Reading an antibody interface on a PadR family regulator, one mutation at a time

The target was a PadR family transcriptional regulator from the Terrabacteria group, a kind of protein that binds DNA and controls gene expression. The sequence may have been a single domain of it.

Target sequence: MDNQLKKGFLETCVLANLKKADSYGYKIIQEITPLIKTSESTLYPVLRRLEDKKLVSTYSKEYNGRLRKYYQLTATGNKKLNEFKKEAEHITHIMDYILEKGGPYE

The site combined several surfaces. Helices supplied Y26, E40, S41, Y44, P45 and R48; strands supplied T58, R66, L67, R68, K69 and Y71; loops supplied Y24, N64 and G65. It was therefore rich in positive charge, with aromatic rings nearby and one acid, E40.

The binder was an antibody Fv, a heavy and a light variable domain, numbered sequentially along each chain rather than by an antibody scheme.

Starting antibody, heavy then light: VH: EVQLLESGGGLVQPGGSLRLSCAASGFTFSNFSMSWVRQAPGKGLEWVSAIDFKRGSTYYADSVKGRFTISRDNSKNTLYLQMNSLRAEDTAVYYCARAWTDDGWSYDLWGRGTLVTVSS VL: QSVLTQPPSVSAAPGQKVTISCSGSSSNIGDYDVSWYQQLPGTAPKLLIYDNNKRPSGIPDRFSGSKSGTSATLGITGLQTGDEADYYCGTDGDSFETVVFGGGTKLTVL

In the starting model, heavy D102 formed salt bridges with target R66 and R68, and light D33 did so with R48 and K69. Heavy K54 paired with E40, heavy F32 and F53 covered R66, and light F96 lay against E40 and S41. All structures and verdicts below were a model's reading of the interface; nothing was measured, and whether any of these antibodies really binds is unknown. Each variant was compared with the baseline, the best design so far.

1. The first variant joined heavy D102F + light Y32F, and it was predicted to impair binding severely. Heavy D102, in CDR-H3, had held salt bridges with target R66 and R68 and a backbone pairing with L67. Light Y32, in CDR-L1, had only grazed S41, Y44 and R48. The model found no dependable placement for the variant. Loss of the acid beside two arginines probably mattered, but the pair could not be separated. The starting design remained the baseline.

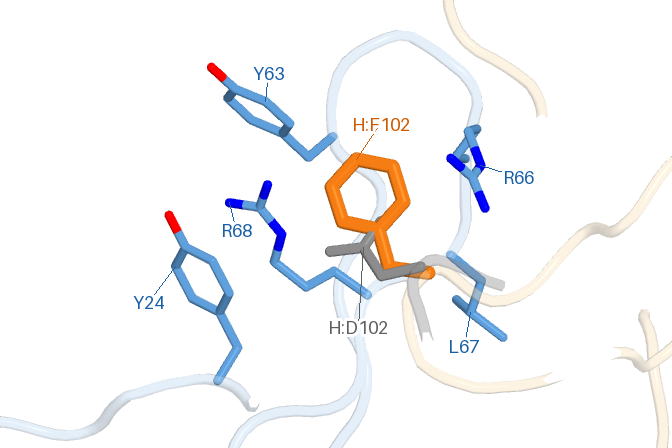
Heavy D102F near target R66, L67 and R68, with the old side chain in gray, the new one in orange and the target's residues in blue. The close-ups each come from a single predicted structure, whose polar contacts are dashed; some don't hold up in repeat predictions, and the text doesn't count them.

2. Heavy D102P, made alone, was expected to hurt binding badly. The same CDR-H3 position lost its negative charge again, this time to a rigid, uncharged proline, and the predicted pose could not be trusted. Since this was a single mutation, the result could be assigned to position 102: an acid there probably suited target R66 and R68, and proline could not replace its charge. The baseline was unchanged.

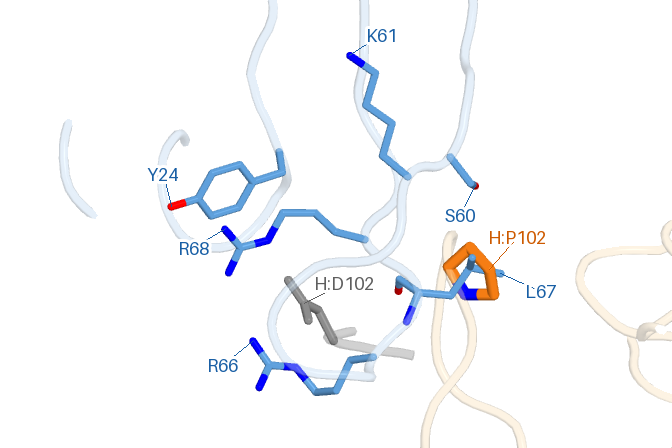
Heavy D102P, laid onto the earlier design's pose, near target R66, L67 and R68.

3. With heavy F32W, the modelled interface deteriorated greatly. Heavy F32, in CDR-H1, had rested against target G65 and R66. Tryptophan is also aromatic but larger, and no reliable arrangement emerged with it. The likeliest reading was that the space beside G65 and R66 did not accommodate the extra bulk. The starting design was kept.

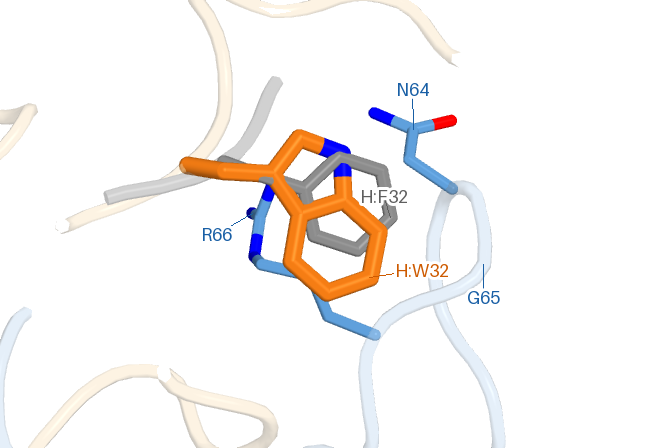
Heavy F32W near target N64, G65 and R66.

4. Heavy F32V + heavy T101I was computed to be very unfavorable. Valine took away the ring that had covered target G65 and R66, while T101, in CDR-H3, had made only slight contact with L67. The variant's pose was too uncertain to compare contacts. A smaller, non-aromatic side chain at 32 may have left R66 poorly covered, though T101I could have contributed. The baseline stood.

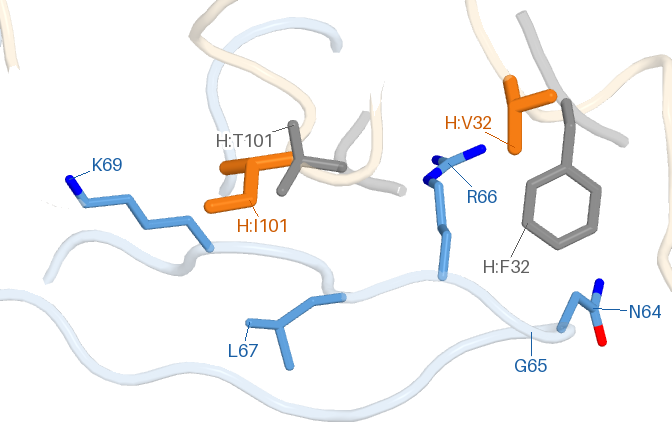
Heavy F32V and heavy T101I near target G65, R66 and L67.

5. Heavy N31I was predicted to diminish binding by a wide margin. In the baseline, heavy N31, in CDR-H1, sat against target N64, and its backbone hydrogen-bonded to R66. Isoleucine offered a greasy side chain to these polar neighbors, a probable mismatch, and the model lost confidence in how the antibody docked. The mutation was not carried forward.

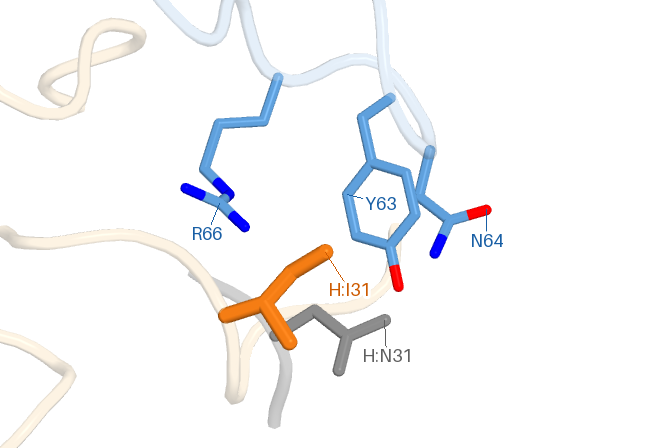
Heavy N31I near target N64 and R66.

6. The pair heavy F32L + light Y32H was expected to hurt binding strongly. Leucine replaced the CDR-H1 ring over target G65 and R66, and histidine replaced a CDR-L1 tyrosine that had lightly touched S41, Y44 and R48. Again the complex had no convincing pose. Loss of aromatic cover at heavy 32 was a plausible cause, but this variant could not show how much each mutation contributed. The baseline stayed put.

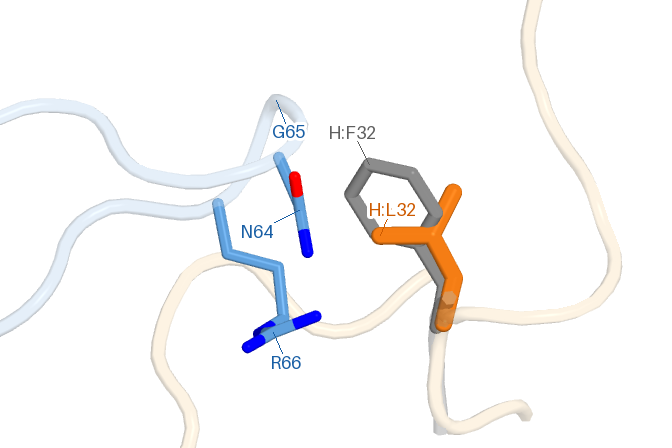
Heavy F32L, laid onto the earlier design's pose, near target N64, G65 and R66.

7. Light Y32L + light S95P was predicted to impair binding, though less drastically. This time the contacts could be read. L32 rested on target R48, whereas P95, in CDR-L3, lost the slight touch that S95 had made with S41. An aliphatic side chain is a poor partner for a charged arginine, which may be part of the explanation; the two mutations were not tested apart. The starting design was still the baseline.

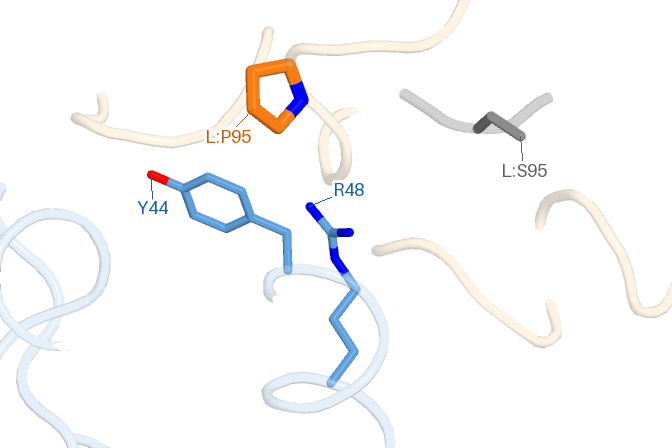
Light S95P near target Y44 and R48, with the old binder laid onto the new pose.

8. Heavy K54R + light E97D was predicted to improve binding, and the variant became the new baseline. Heavy K54, in CDR-H2, had packed against target Y26 and formed a salt bridge with E40. R54 kept Y26 but lost that salt bridge and came near the like-charged R66 and R68. Light 97, in CDR-L3, had no steady target contact before or after, and heavy N31 no longer packed against N64. These changes did not explain the gain, and neither mutation could be credited alone.

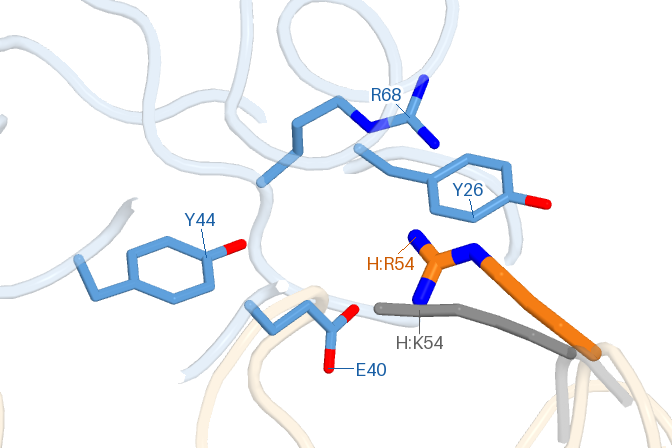
Heavy K54R near target Y26, E40, Y44 and R68.

9. Light D92P, added to that design, was computed to be favorable and was carried forward as the next baseline. Position 92, in CDR-L3, had no steady contact with the target as aspartate or as proline. The visible changes were elsewhere: heavy N31 packed against target N64 again, and the light Y32 side chain hydrogen-bonded to the backbone of S41. Proline may have steadied the loop, but the contacts could not confirm it.

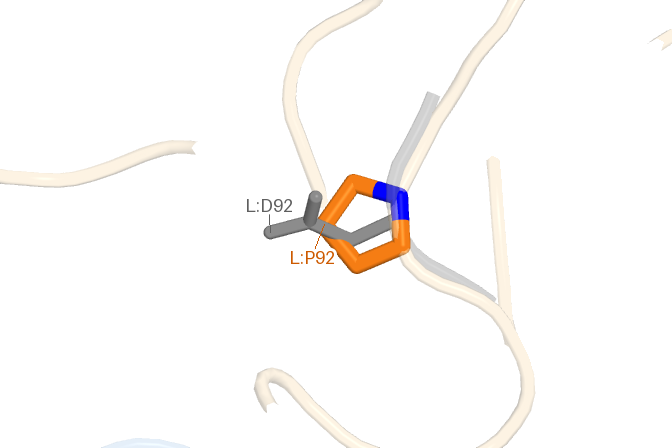
Light D92P, with no target residue close enough to be drawn.

10. Heavy F32L, now alone, caused the modelled interface to deteriorate, clearly but not drastically. L32 still packed against target R66 but no longer against G65. Heavy D103 gained a hydrogen bond to Y44, while light D51 lost its salt bridge with K69. Leucine's lack of an aromatic ring probably made it a weaker cover for this patch. The mutation was left out of the baseline.

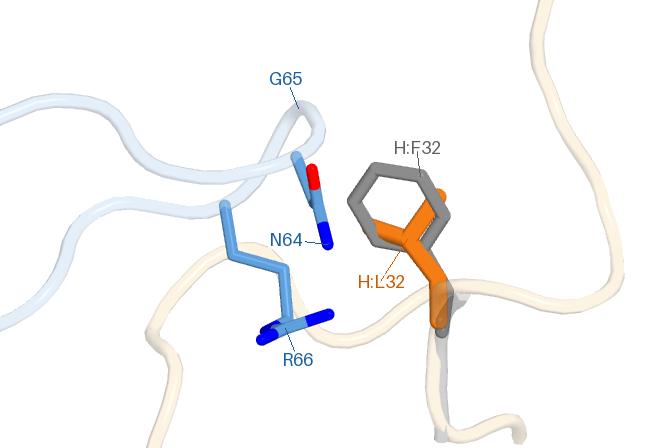
Heavy F32L near target N64, G65 and R66.

11. Heavy D103V + light S95L was predicted to diminish binding. V103, in CDR-H3, still packed against target Y44, as D103 had, and L95 touched S41 as lightly as the serine. The losses lay elsewhere: the light Y32 hydrogen bond to the backbone of S41, the backbone hydrogen bond from light F96 to S41, and the salt bridge between light D51 and K69. Fewer polar contacts could account for the decline, but not which mutation caused it. The baseline held.

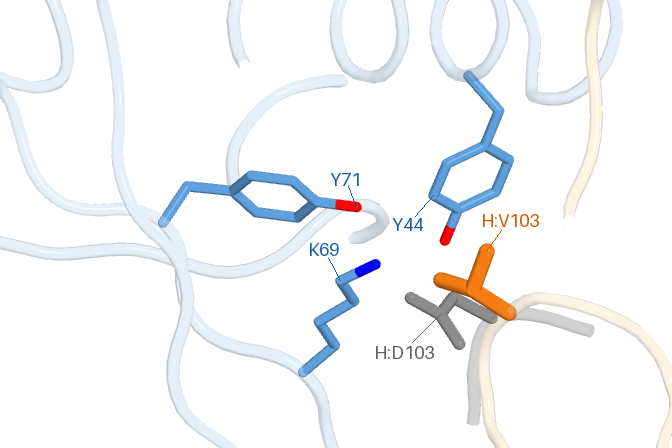
Heavy D103V near target Y44, K69 and Y71.

12. Light D51N was expected to hurt binding. D51, in CDR-L2, had formed a salt bridge with target K69; N51 only brushed S60 and K69. Asparagine is close to aspartate in size but carries no charge, so the lost attraction to the lysine was the likely reason. D51 was retained.

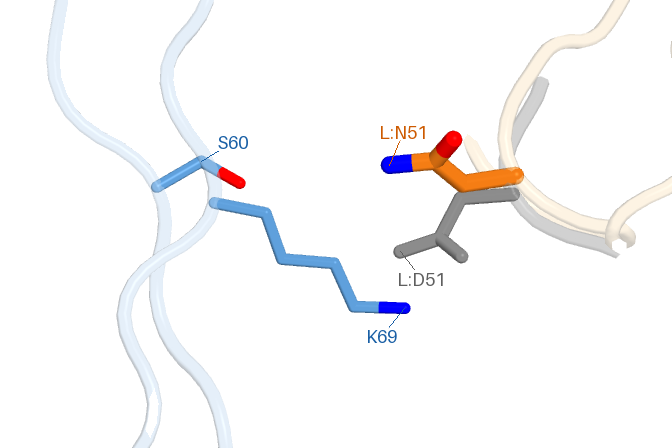
Light D51N near target S60 and K69.

13. Heavy R54I was computed to be highly unfavorable. R54 had packed against target Y26 while sitting near the like charges of R66 and R68. Removing that repulsion might have seemed useful, yet the model could no longer place the antibody with confidence. Isoleucine is shorter and uncharged, and it perhaps could not do what arginine did beside Y26. The baseline kept R54.

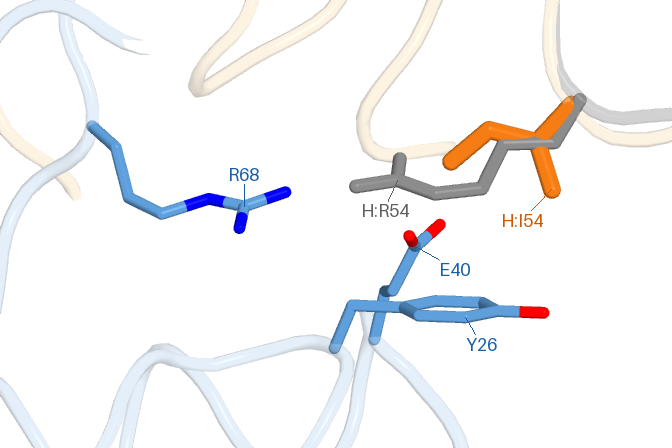
Heavy R54I, laid onto the earlier design's pose, near target Y26, E40 and R68.

14. For heavy F53Q, the modelled interface deteriorated to a plain degree. F53, in CDR-H2, had packed against target R66, and Q53 scarcely reached it. Glutamine has no aromatic ring to lay against the arginine, which probably explained the weaker contact. F53 stayed in the baseline.

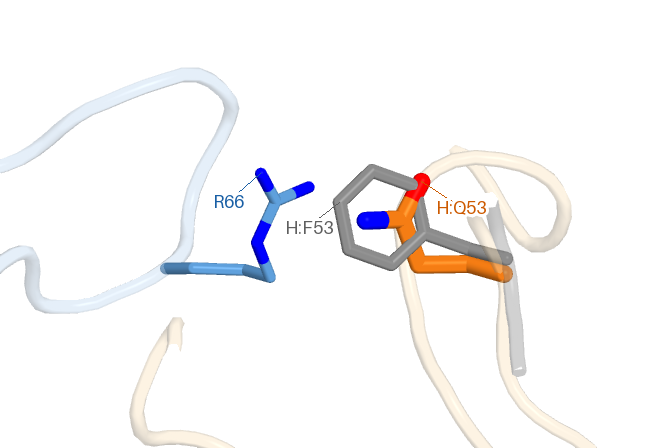
Heavy F53Q near target R66.

15. Light F96E was predicted to impair binding severely. F96, in CDR-L3, had packed against target E40, S41 and Y44, and its backbone had hydrogen-bonded to S41. E96 held no steady contact, although the heavy D103 side chain gained a hydrogen bond to the backbone of G25. Putting an acid near E40 likely added repulsion as well as removing the ring. The mutation was dropped.

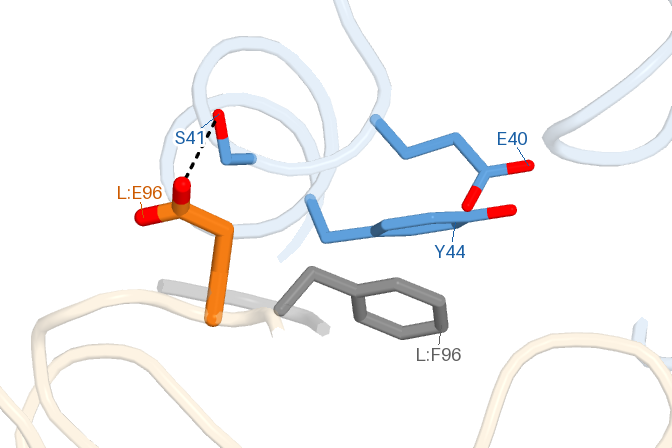
Light F96E near target E40, S41 and Y44.

16. Heavy F53I + heavy D102P was expected to hurt binding greatly. Isoleucine replaced the ring against target R66, and proline removed the acid that paired with R66 and R68. No trustworthy pose came out. D102P had been just as damaging alone in the starting design, so it was probably enough to explain this result; F53I remained unjudged. The baseline did not move.

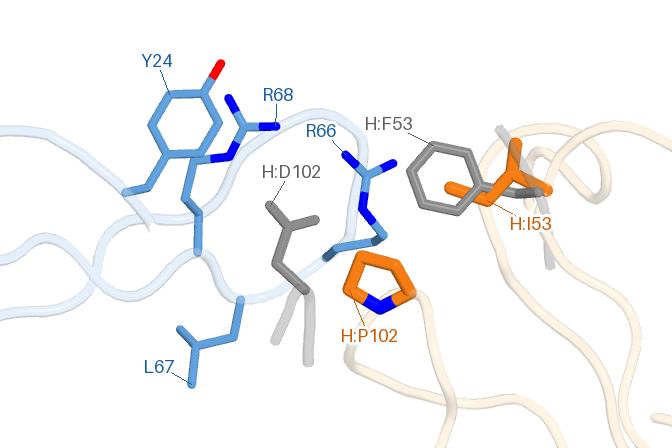
Heavy F53I and heavy D102P, laid onto the earlier design's pose, near target R66, L67 and R68.

17. Heavy R54V was predicted to diminish binding severely. Like isoleucine, valine gave up arginine's length and charge beside target Y26, and the docked arrangement again became unreliable. The two results agreed that a short, greasy side chain was a poor fit here. R54 was kept.

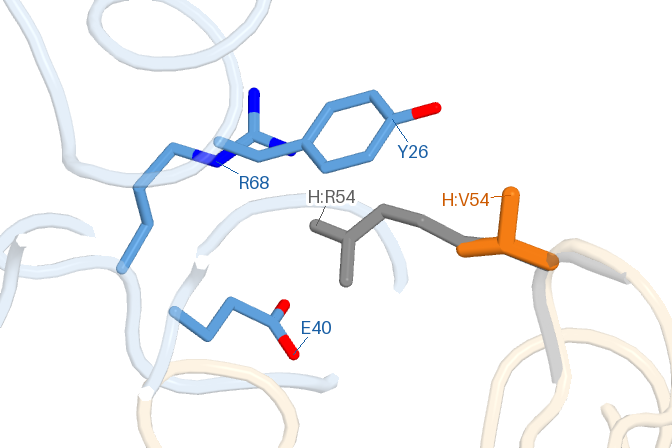
Heavy R54V, laid onto the earlier design's pose, near target Y26, E40 and R68.

18. Heavy R55I + light G30E left the modelled interface essentially unchanged, so the baseline was retained. R55, in CDR-H2, had only skimmed target Y26, and I55 lost even that. E30, in CDR-L1, touched R48 as faintly as glycine had. Heavy D103 gained a hydrogen bond to Y44, and heavy R54 was no longer crowded by R66. Mutations at such lightly engaged positions probably had little to disturb.

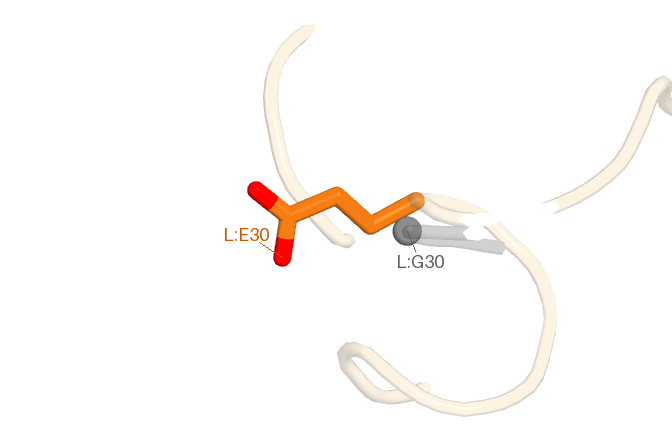
Light G30E, with no target residue close enough to be drawn.

The best design overall was the one reached with light D92P. It carried heavy K54R, light E97D and light D92P, and its predicted interface was far better than the starting one.

Final antibody, heavy then light: VH: EVQLLESGGGLVQPGGSLRLSCAASGFTFSNFSMSWVRQAPGKGLEWVSAIDFRRGSTYYADSVKGRFTISRDNSKNTLYLQMNSLRAEDTAVYYCARAWTDDGWSYDLWGRGTLVTVSS VL: QSVLTQPPSVSAAPGQKVTISCSGSSSNIGDYDVSWYQQLPGTAPKLLIYDNNKRPSGIPDRFSGSKSGTSATLGITGLQTGDEADYYCGTPGDSFDTVVFGGGTKLTVL

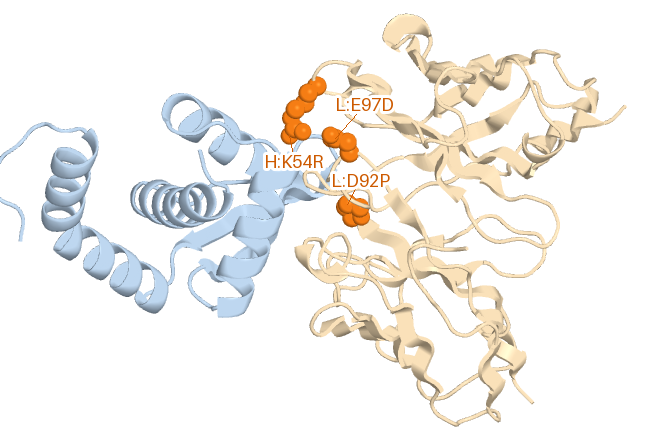
The whole final complex, with the target in pale blue, the binder in pale orange and the side chains that differ from the start as orange spheres.

What this target wanted from a binder, as far as the predictions showed, was negative charge against its basic strands and aromatic cover around them. Heavy D102 was the clearest case: proline alone was severely unfavorable, and phenylalanine failed in a pair, so the predictions favored an acid facing R66 and R68. Light D51 taught the same lesson on a smaller scale, since asparagine lost the salt bridge with K69. Light D33 also paired with R48 and K69, but it was never varied.

Aromatic residues formed the second group. Heavy 32 favored phenylalanine over the larger tryptophan and the smaller leucine; valine was tried only in company. Heavy F53 was favored over glutamine against R66, with isoleucine unresolved. Light F96 suited E40, S41 and Y44, where an acid was to be avoided. Heavy N31 favored a polar side chain over isoleucine near N64 and R66.

Heavy 54 favored a long, positively charged side chain beside Y26. Arginine arrived together with light E97D, so its advantage over lysine was unproven, but isoleucine and valine were both strongly disfavored. The roles of light Y32 and heavy D103 stayed uncertain because their mutations always came in pairs. Light D92P, finally, showed that a residue without steady target contact could still matter to the prediction, even when the contacts did not say why.